Researcher: A proline sits just after three consecutive acidic residues on our target, a gammaproteobacterial cell wall assembly protein.

The target: MDDIIDAEEQILLSLDPEFRQFLLRVSDVVCGSIEPVTVADVNSHTYLPEVAAMAWSLGVSRELIPVCEYQGGYYCADEVGEVVYWKDGEASDEEPWADVWQWAEGVWLDS

The starting nanobody, numbered sequentially: DVQLQASGGGSVQAGGSLRLSCVASQNIYSFQWMGWYRQVPGSQRERVALIRDGKTSLAGSVEGRFTISRDNAKNSIYLQMNNLKPEDSAVYYCRAVSSGPYWGQGTQVTVSS

Predicted starting complex, target first:
């Protein structure tokens, strides 16, 4: 919980409830070839505030919070918890995932 | 700076129809998913329908009863709601999904049995 609060304070955004639960429950899980963000290790290359700063600098909207870097772009959660892919400053035409768990099942676990 | 304005809500009896509108203050139809969401007090918003350049997606609970459409000339999306049921009662919101938080004002839909 404190790790979530620390991350939210650094990015000045609140995580949606499903993304919060995802980060709390699977931050230690290694799966597939891609690595979702974490809040548990401030020194990780996947530390959420650092990944967010990079994503925003590359054109992802400031209100979006990255879930995972993928193929030079980012899967990002919006304020209602939907996950969309962004690359090169543009949102993909891929249909948004309903939440991070659906994204994990459809993308992360199949990576 | 893009403002979204949802309208068209109201009270109707079960089996009735309503058409919701969402008008943007600027051109928002290019490469963005737009959609309708609904919320009952005490619950999270749920996705109802999405549209992007002719591609559409509907929640299973409304498929066959609701239709989403877009009029690029009017910077608008619409939700045609047919055969309404009491469980469709909610505040309906519209938003852009894919390029930032384009968010509509809610409009109340009340379906009485």

Modeller: That is target P96, following D93, E94 and E95 in a loop. Nanobody W33, L50 and V97 rest against it, while framework Y37 and R47 hold target E82. Every structure and outcome here is computed; no binder has been made or assayed.

Researcher: Swaps are in the nanobody, and the partners I name are the target's. First, S57R+S98A. S57 hydrogen-bonds to E95, and S98 grazes W86. Is affinity predicted to fall?

Modeller: Yes, and no reliable pose emerges. Arginine should suit an acidic surface, but may be too long here.

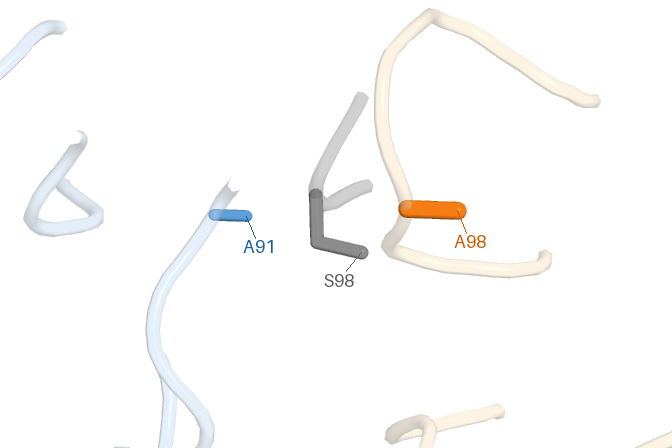
S98A near target A91, with the old side chain gray, the new orange and the target blue. Dashes in these pictures mark polar contacts in a single prediction; the text counts only contacts that most of the models share.

Researcher: R52D+R95H. R52 lies against D93, and R95 brushes E79. Claim: this is a better predicted binder. Agree?

Modeller: Disagree; it is worse, with an uncertain pose. Losing two positive charges and adding a negative one probably clashes with this acidic site.

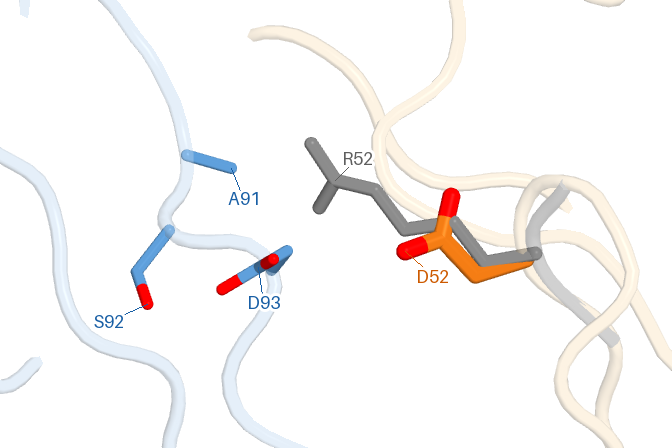
R52D overlaid on the earlier pose, with target A91, S92 and D93.

Researcher: L50 contacts P96, while S99 has no steady partner. Following L50P+S99K, how does predicted binding compare?

Modeller: It is worse, and placement is unreliable. Proline may distort the strand carrying position 50.

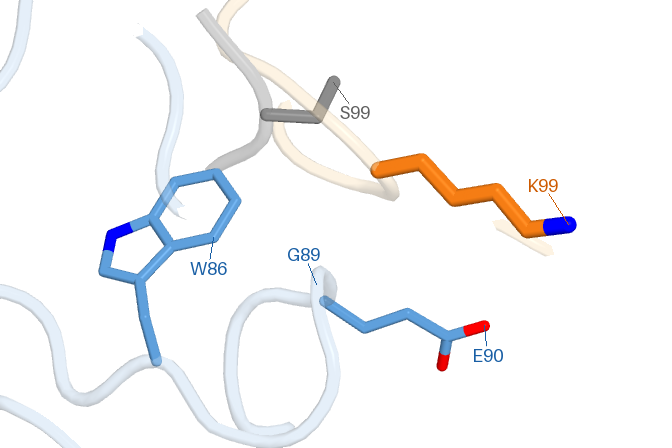
S99K with target W86, G89 and E90.

Researcher: L50V+S98M+G100S alters those P96 and W86 contacts, plus an unengaged glycine. Does it lose modelled affinity?

Modeller: Yes, without a dependable pose. Valine may reach less far and methionine may crowd CDR3, but neither is isolated.

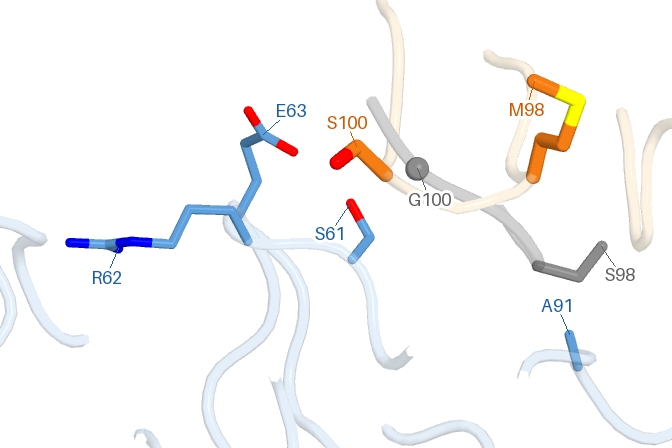
S98M+G100S overlaid on the earlier pose, with target S61, R62, E63 and A91.

Researcher: F31Y+P101I. F31 has no steady contact, and P101 grazes E63. Claim: predicted binding improves.

Modeller: Agree, and this becomes the baseline. Y31 only brushes D93, but I101 packs against L64, D78 and W86. R52 gains a hydrogen bond to D93's backbone, while L50 and V97 leave P96. Covering the hydrophobic L64 and W86 plausibly helps, though the swaps come together.

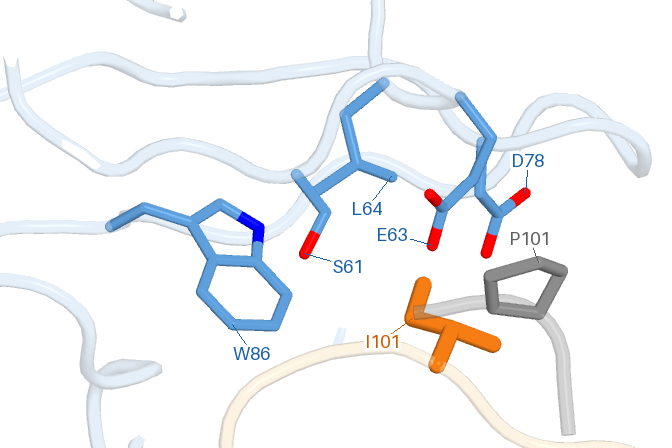
P101I with target E63, L64, D78 and W86.

Researcher: Q32S+W33Y+R52Y. Q32 is unengaged, W33 lies along E94 to P96 and bonds to the D93 and E94 backbone, and R52 holds D93. How does the prediction compare?

Modeller: It binds comparably, so the baseline stays. S32 hydrogen-bonds to A91's backbone, Y33 sits on V84 and P96, and Y52 bonds to E95. The new contacts may just offset those lost.

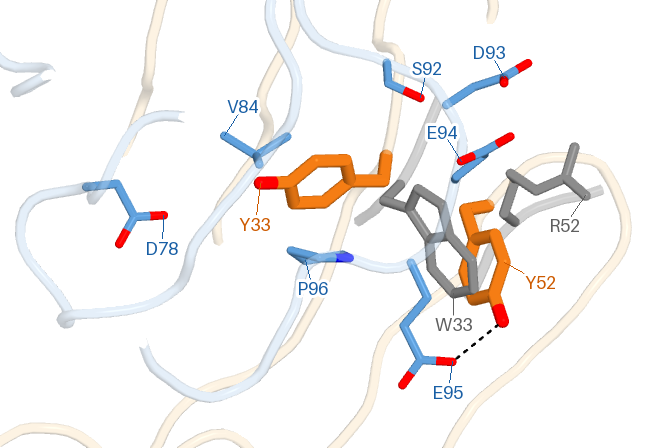
W33Y+R52Y with target V84 and D93 to P96.

Researcher: W33R+R52M+S99T replaces those same two loop contacts and S99, which skims S61, W86 and G89. Is affinity expected to drop?

Modeller: Yes. R33 lies on V84 and P96, M52 touches E95, and T99 changes little. The backbone hydrogen bonds from 33 and 52 vanish, perhaps without enough compensation.

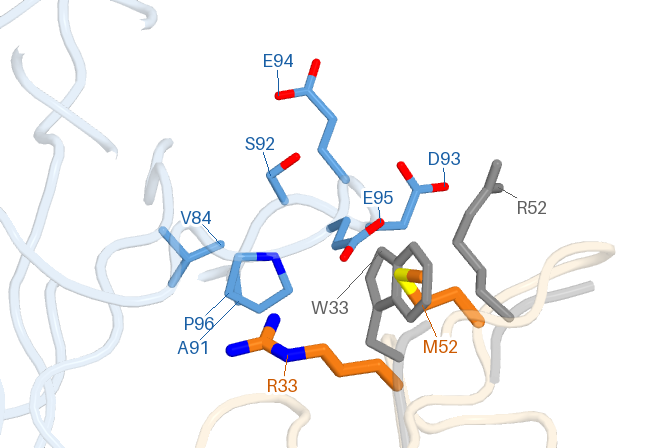
W33R+R52M with target V84 and D93 to P96.

Researcher: W33Y+R52Y alone, again replacing the residues that bond to D93. Claim: it beats the baseline in prediction.

Modeller: Disagree; it is worse. Y52 bonds to E95, but Y33 touches only P96. The earlier, comparable trial differs only by Q32S, so serine helps in this setting, probably through its bond to A91.

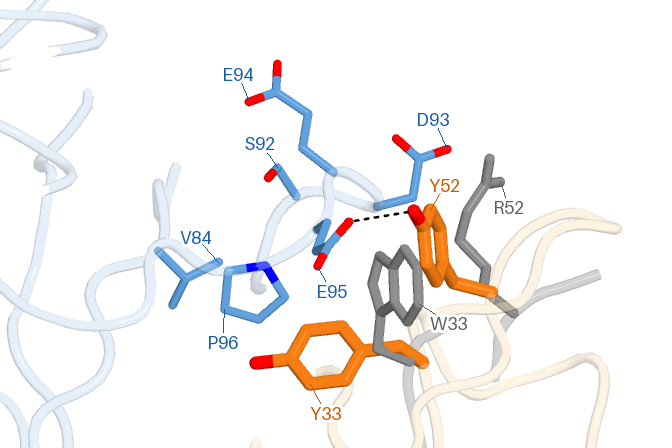
W33Y+R52Y with target V84 and S92 to P96.

Researcher: W33 spans the acidic loop, and S57 bonds to E95. What is predicted following W33L+S57L?

Modeller: Far worse binding, with no trustworthy pose. Leucine side chains cannot hydrogen-bond, which probably suits this polar loop poorly.

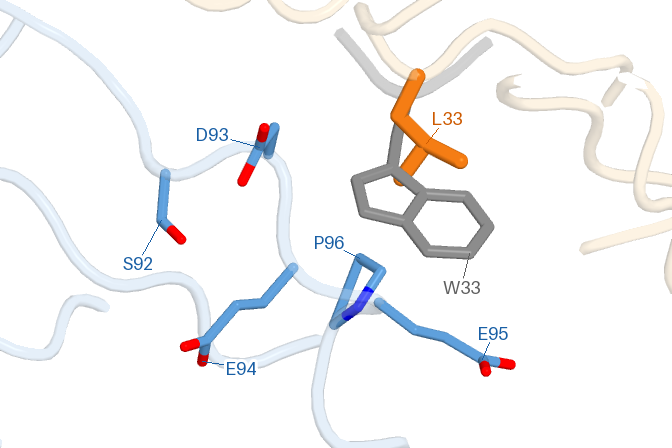
W33L with target S92 to P96.

Researcher: W33Y+S98F+S99Y. Besides W33's loop contacts, this alters two serines that lightly touch W86 and nearby residues. Does computed affinity fall?

Modeller: Yes, sharply, and the pose is unresolved. Y33 is tolerated elsewhere, so I suspect the two CDR3 rings lack room.

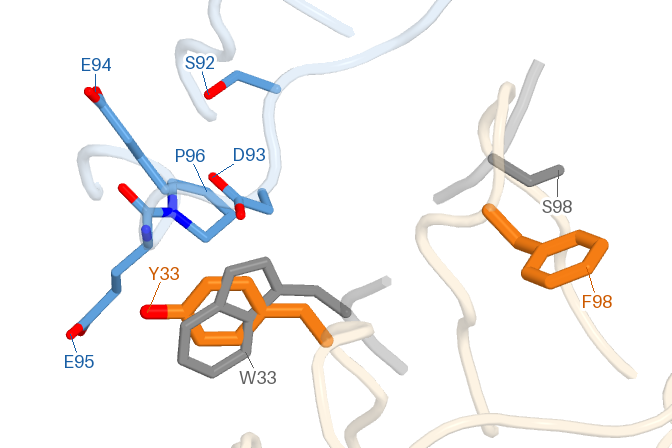
W33Y+S98F with target S92 to P96.

Researcher: R52K+S99N. R52 bonds to D93's backbone, and S99 skims the surface. Claim: this is predicted to bind better.

Modeller: Disagree; it is about equal and is not kept. K52 touches D93 without the hydrogen bond, and N99 skims the same residues. Retaining the charge may be enough here.

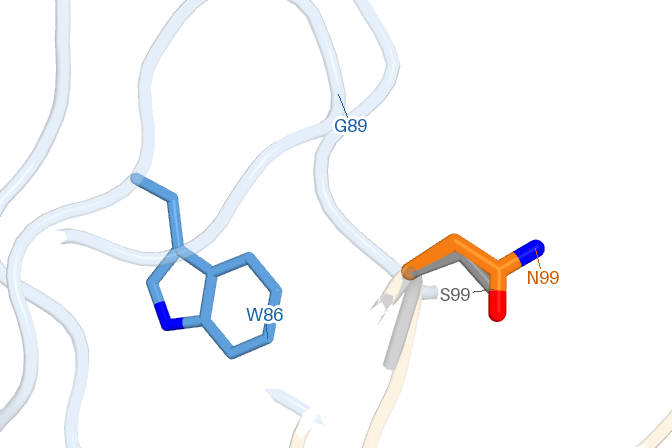
S99N with target W86 and G89.

Researcher: R95 now forms salt bridges with D78 and E82, and S98 brushes W86, E90 and A91. How does R95Y+S98G compare in prediction?

Modeller: It binds far worse, with no credible pose. Tyrosine cannot balance those carboxylates, making R95Y the likelier cause.

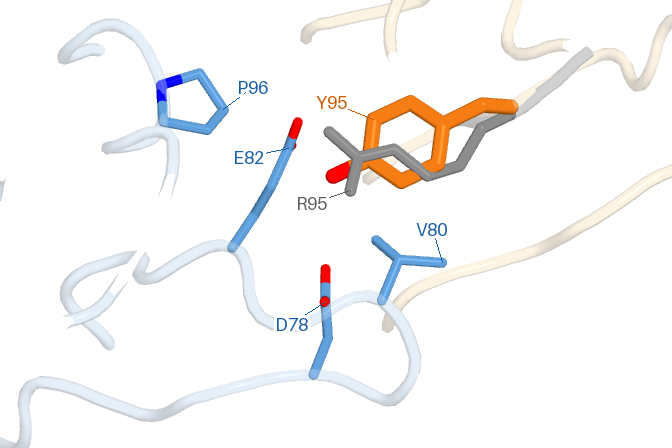
R95Y overlaid on the earlier pose, with target D78, V80, E82 and P96.

Researcher: V97E+S99G. V97 rests on W86, and S99 grazes it. Is modelled affinity lost?

Modeller: Yes, heavily, and placement is uncertain. Glutamate would bring negative charge to a hydrophobic contact amid acids, and glycine may loosen CDR3.

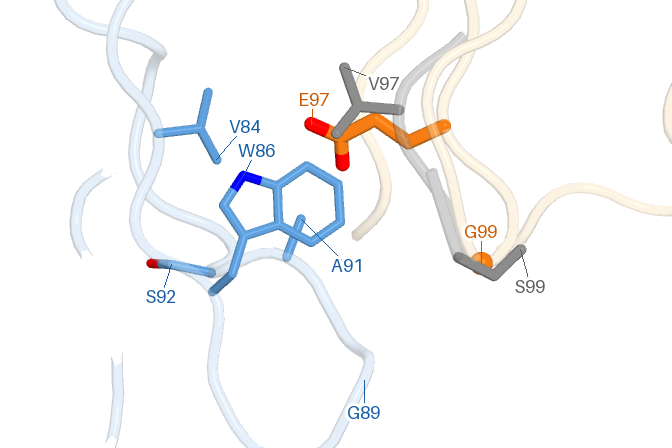
V97E+S99G overlaid on the earlier pose, with target V84, W86, G89 and A91.

Researcher: Y31M+Q32S+W33Y. Y31 brushes D93, Q32 is unengaged, and W33 lines the acidic loop. Claim: predicted binding is stronger.

Modeller: Agree; this is the new baseline. M31 has no steady partner, S32 bonds to A91's backbone, and Y33 covers V84 and P96. R52 gains a salt bridge to E95, and R95 one to E79. The S32 and Y33 pair may work better with arginine at 52, though M31 could contribute.

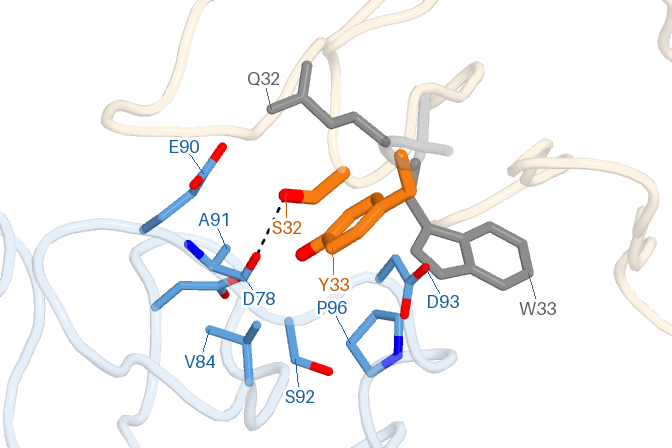
Q32S+W33Y with target V84, A91, D93 and P96.

Researcher: Y33 covers V84 and P96, and S98 now shares a backbone hydrogen bond with A91. What is expected following Y33L+S98R?

Modeller: Much weaker binding and no reliable pose. Leucine loses the ring's broad face, and arginine may crowd the backbone pairing.

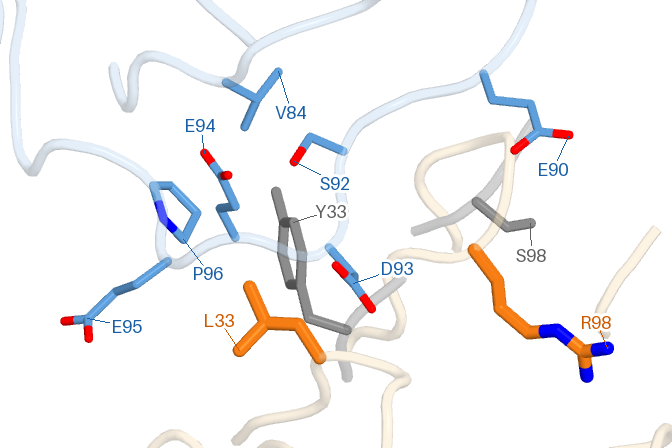
Y33L+S98R with target V84, E90 and D93 to P96.

Researcher: R52K+S99G. R52 bridges to E95, and S99 skims W86, G89 and E90. Does predicted affinity suffer?

Modeller: Yes, greatly. K52 bridges to D93 instead, and G99 pairs with A91's backbone, while S32 loses A91 and Y33 leaves V84. Lysine is tolerated in the earlier trial, so glycine may be rearranging the loops, although the baseline differs.

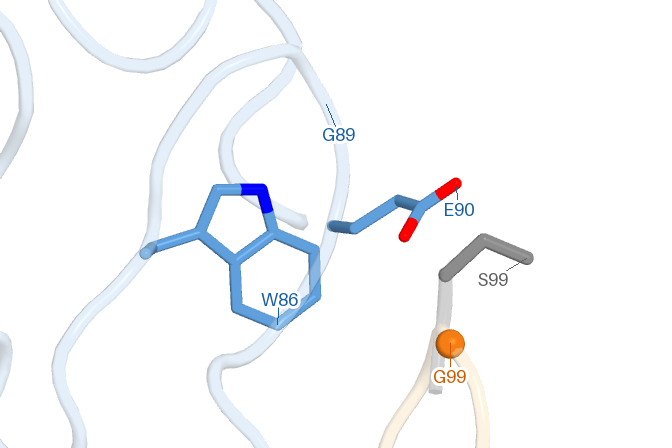
S99G with target W86, G89 and E90.

Researcher: Y33W+L58Y+I101S. Y33 covers V84 and P96, L58 is unengaged, and I101 contacts E63, L64 and E79. Claim: the prediction improves.

Modeller: Disagree; it worsens. W33 keeps only P96, and Y58 finds no partner. S101 hydrogen-bonds to E63 and E79 but leaves L64. Those polar bonds may not repay the lost hydrophobic packing.

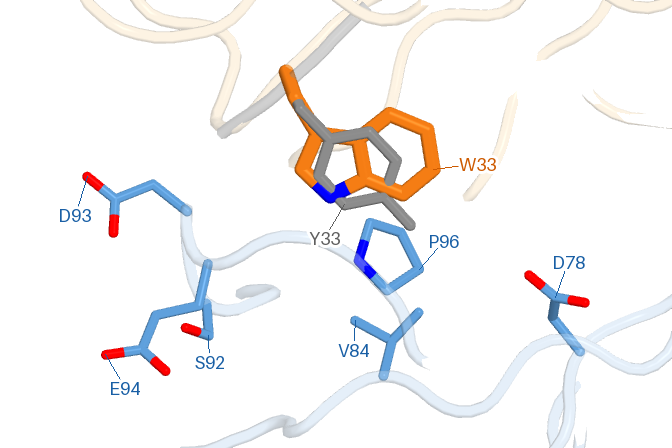
Y33W with target V84, D93 and P96.

Researcher: D53 has no steady contact, and S98 pairs with A91's backbone. Following D53S+S98G, how does computed binding compare?

Modeller: It is better, and both swaps are kept. S53 remains unengaged and G98 keeps the pairing, so contacts do not explain the gain. Removing negative charge or easing crowding might.

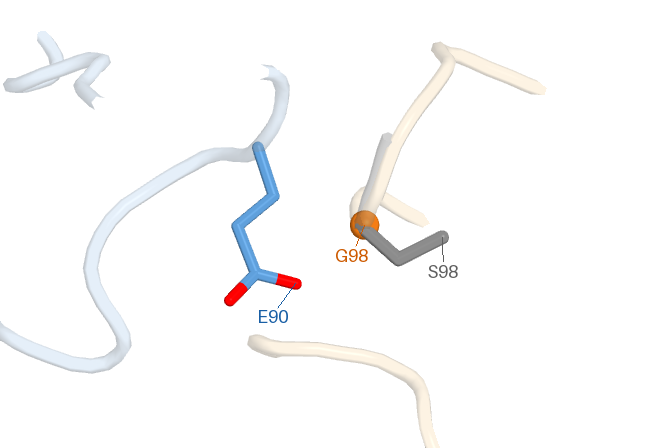
S98G with target E90.

Researcher: Which design is best overall?

Modeller: That one, carrying F31M+Q32S+W33Y+D53S+S98G+P101I. It is predicted to bind far better than the start, with a confident interface.

Its sequence: DVQLQASGGGSVQAGGSLRLSCVASQNIYSMSYMGWYRQVPGSQRERVALIRSGKTSLAGSVEGRFTISRDNAKNSIYLQMNNLKPEDSAVYYCRAVGSGIYWGQGTQVTVSS

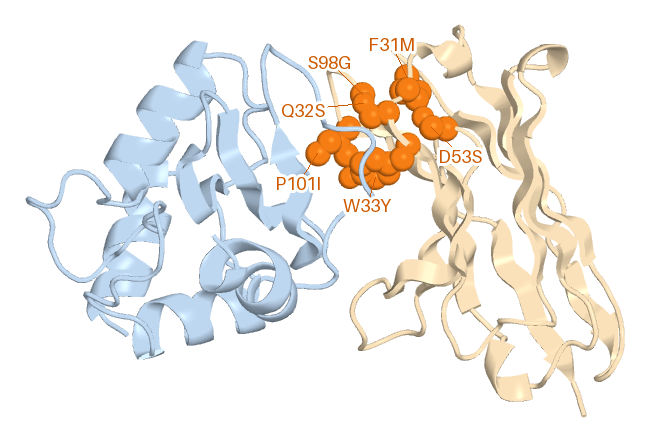
The final complex, with the target pale blue, the binder pale orange and the changed side chains as orange spheres.

Researcher: What does this target want from a binder?

Modeller: The predictions favor positive charge facing its acids: nanobody R47, R52 and R95 pair with target D78, E79, E82 and E95, supported by hydrogen bonds from Y37, S57 and W103. They favor hydrophobic cover, with Y33 and L50 over target P96, V97 on W86, and I101 on L64 and W86. Small residues at 32 and 98 suit target A91's backbone.

They disfavor new acids at the interface, replacing R95, leucine at 33, bulk at 98 and glycine at 99. Those swaps all come in combinations, so individual blame remains an inference.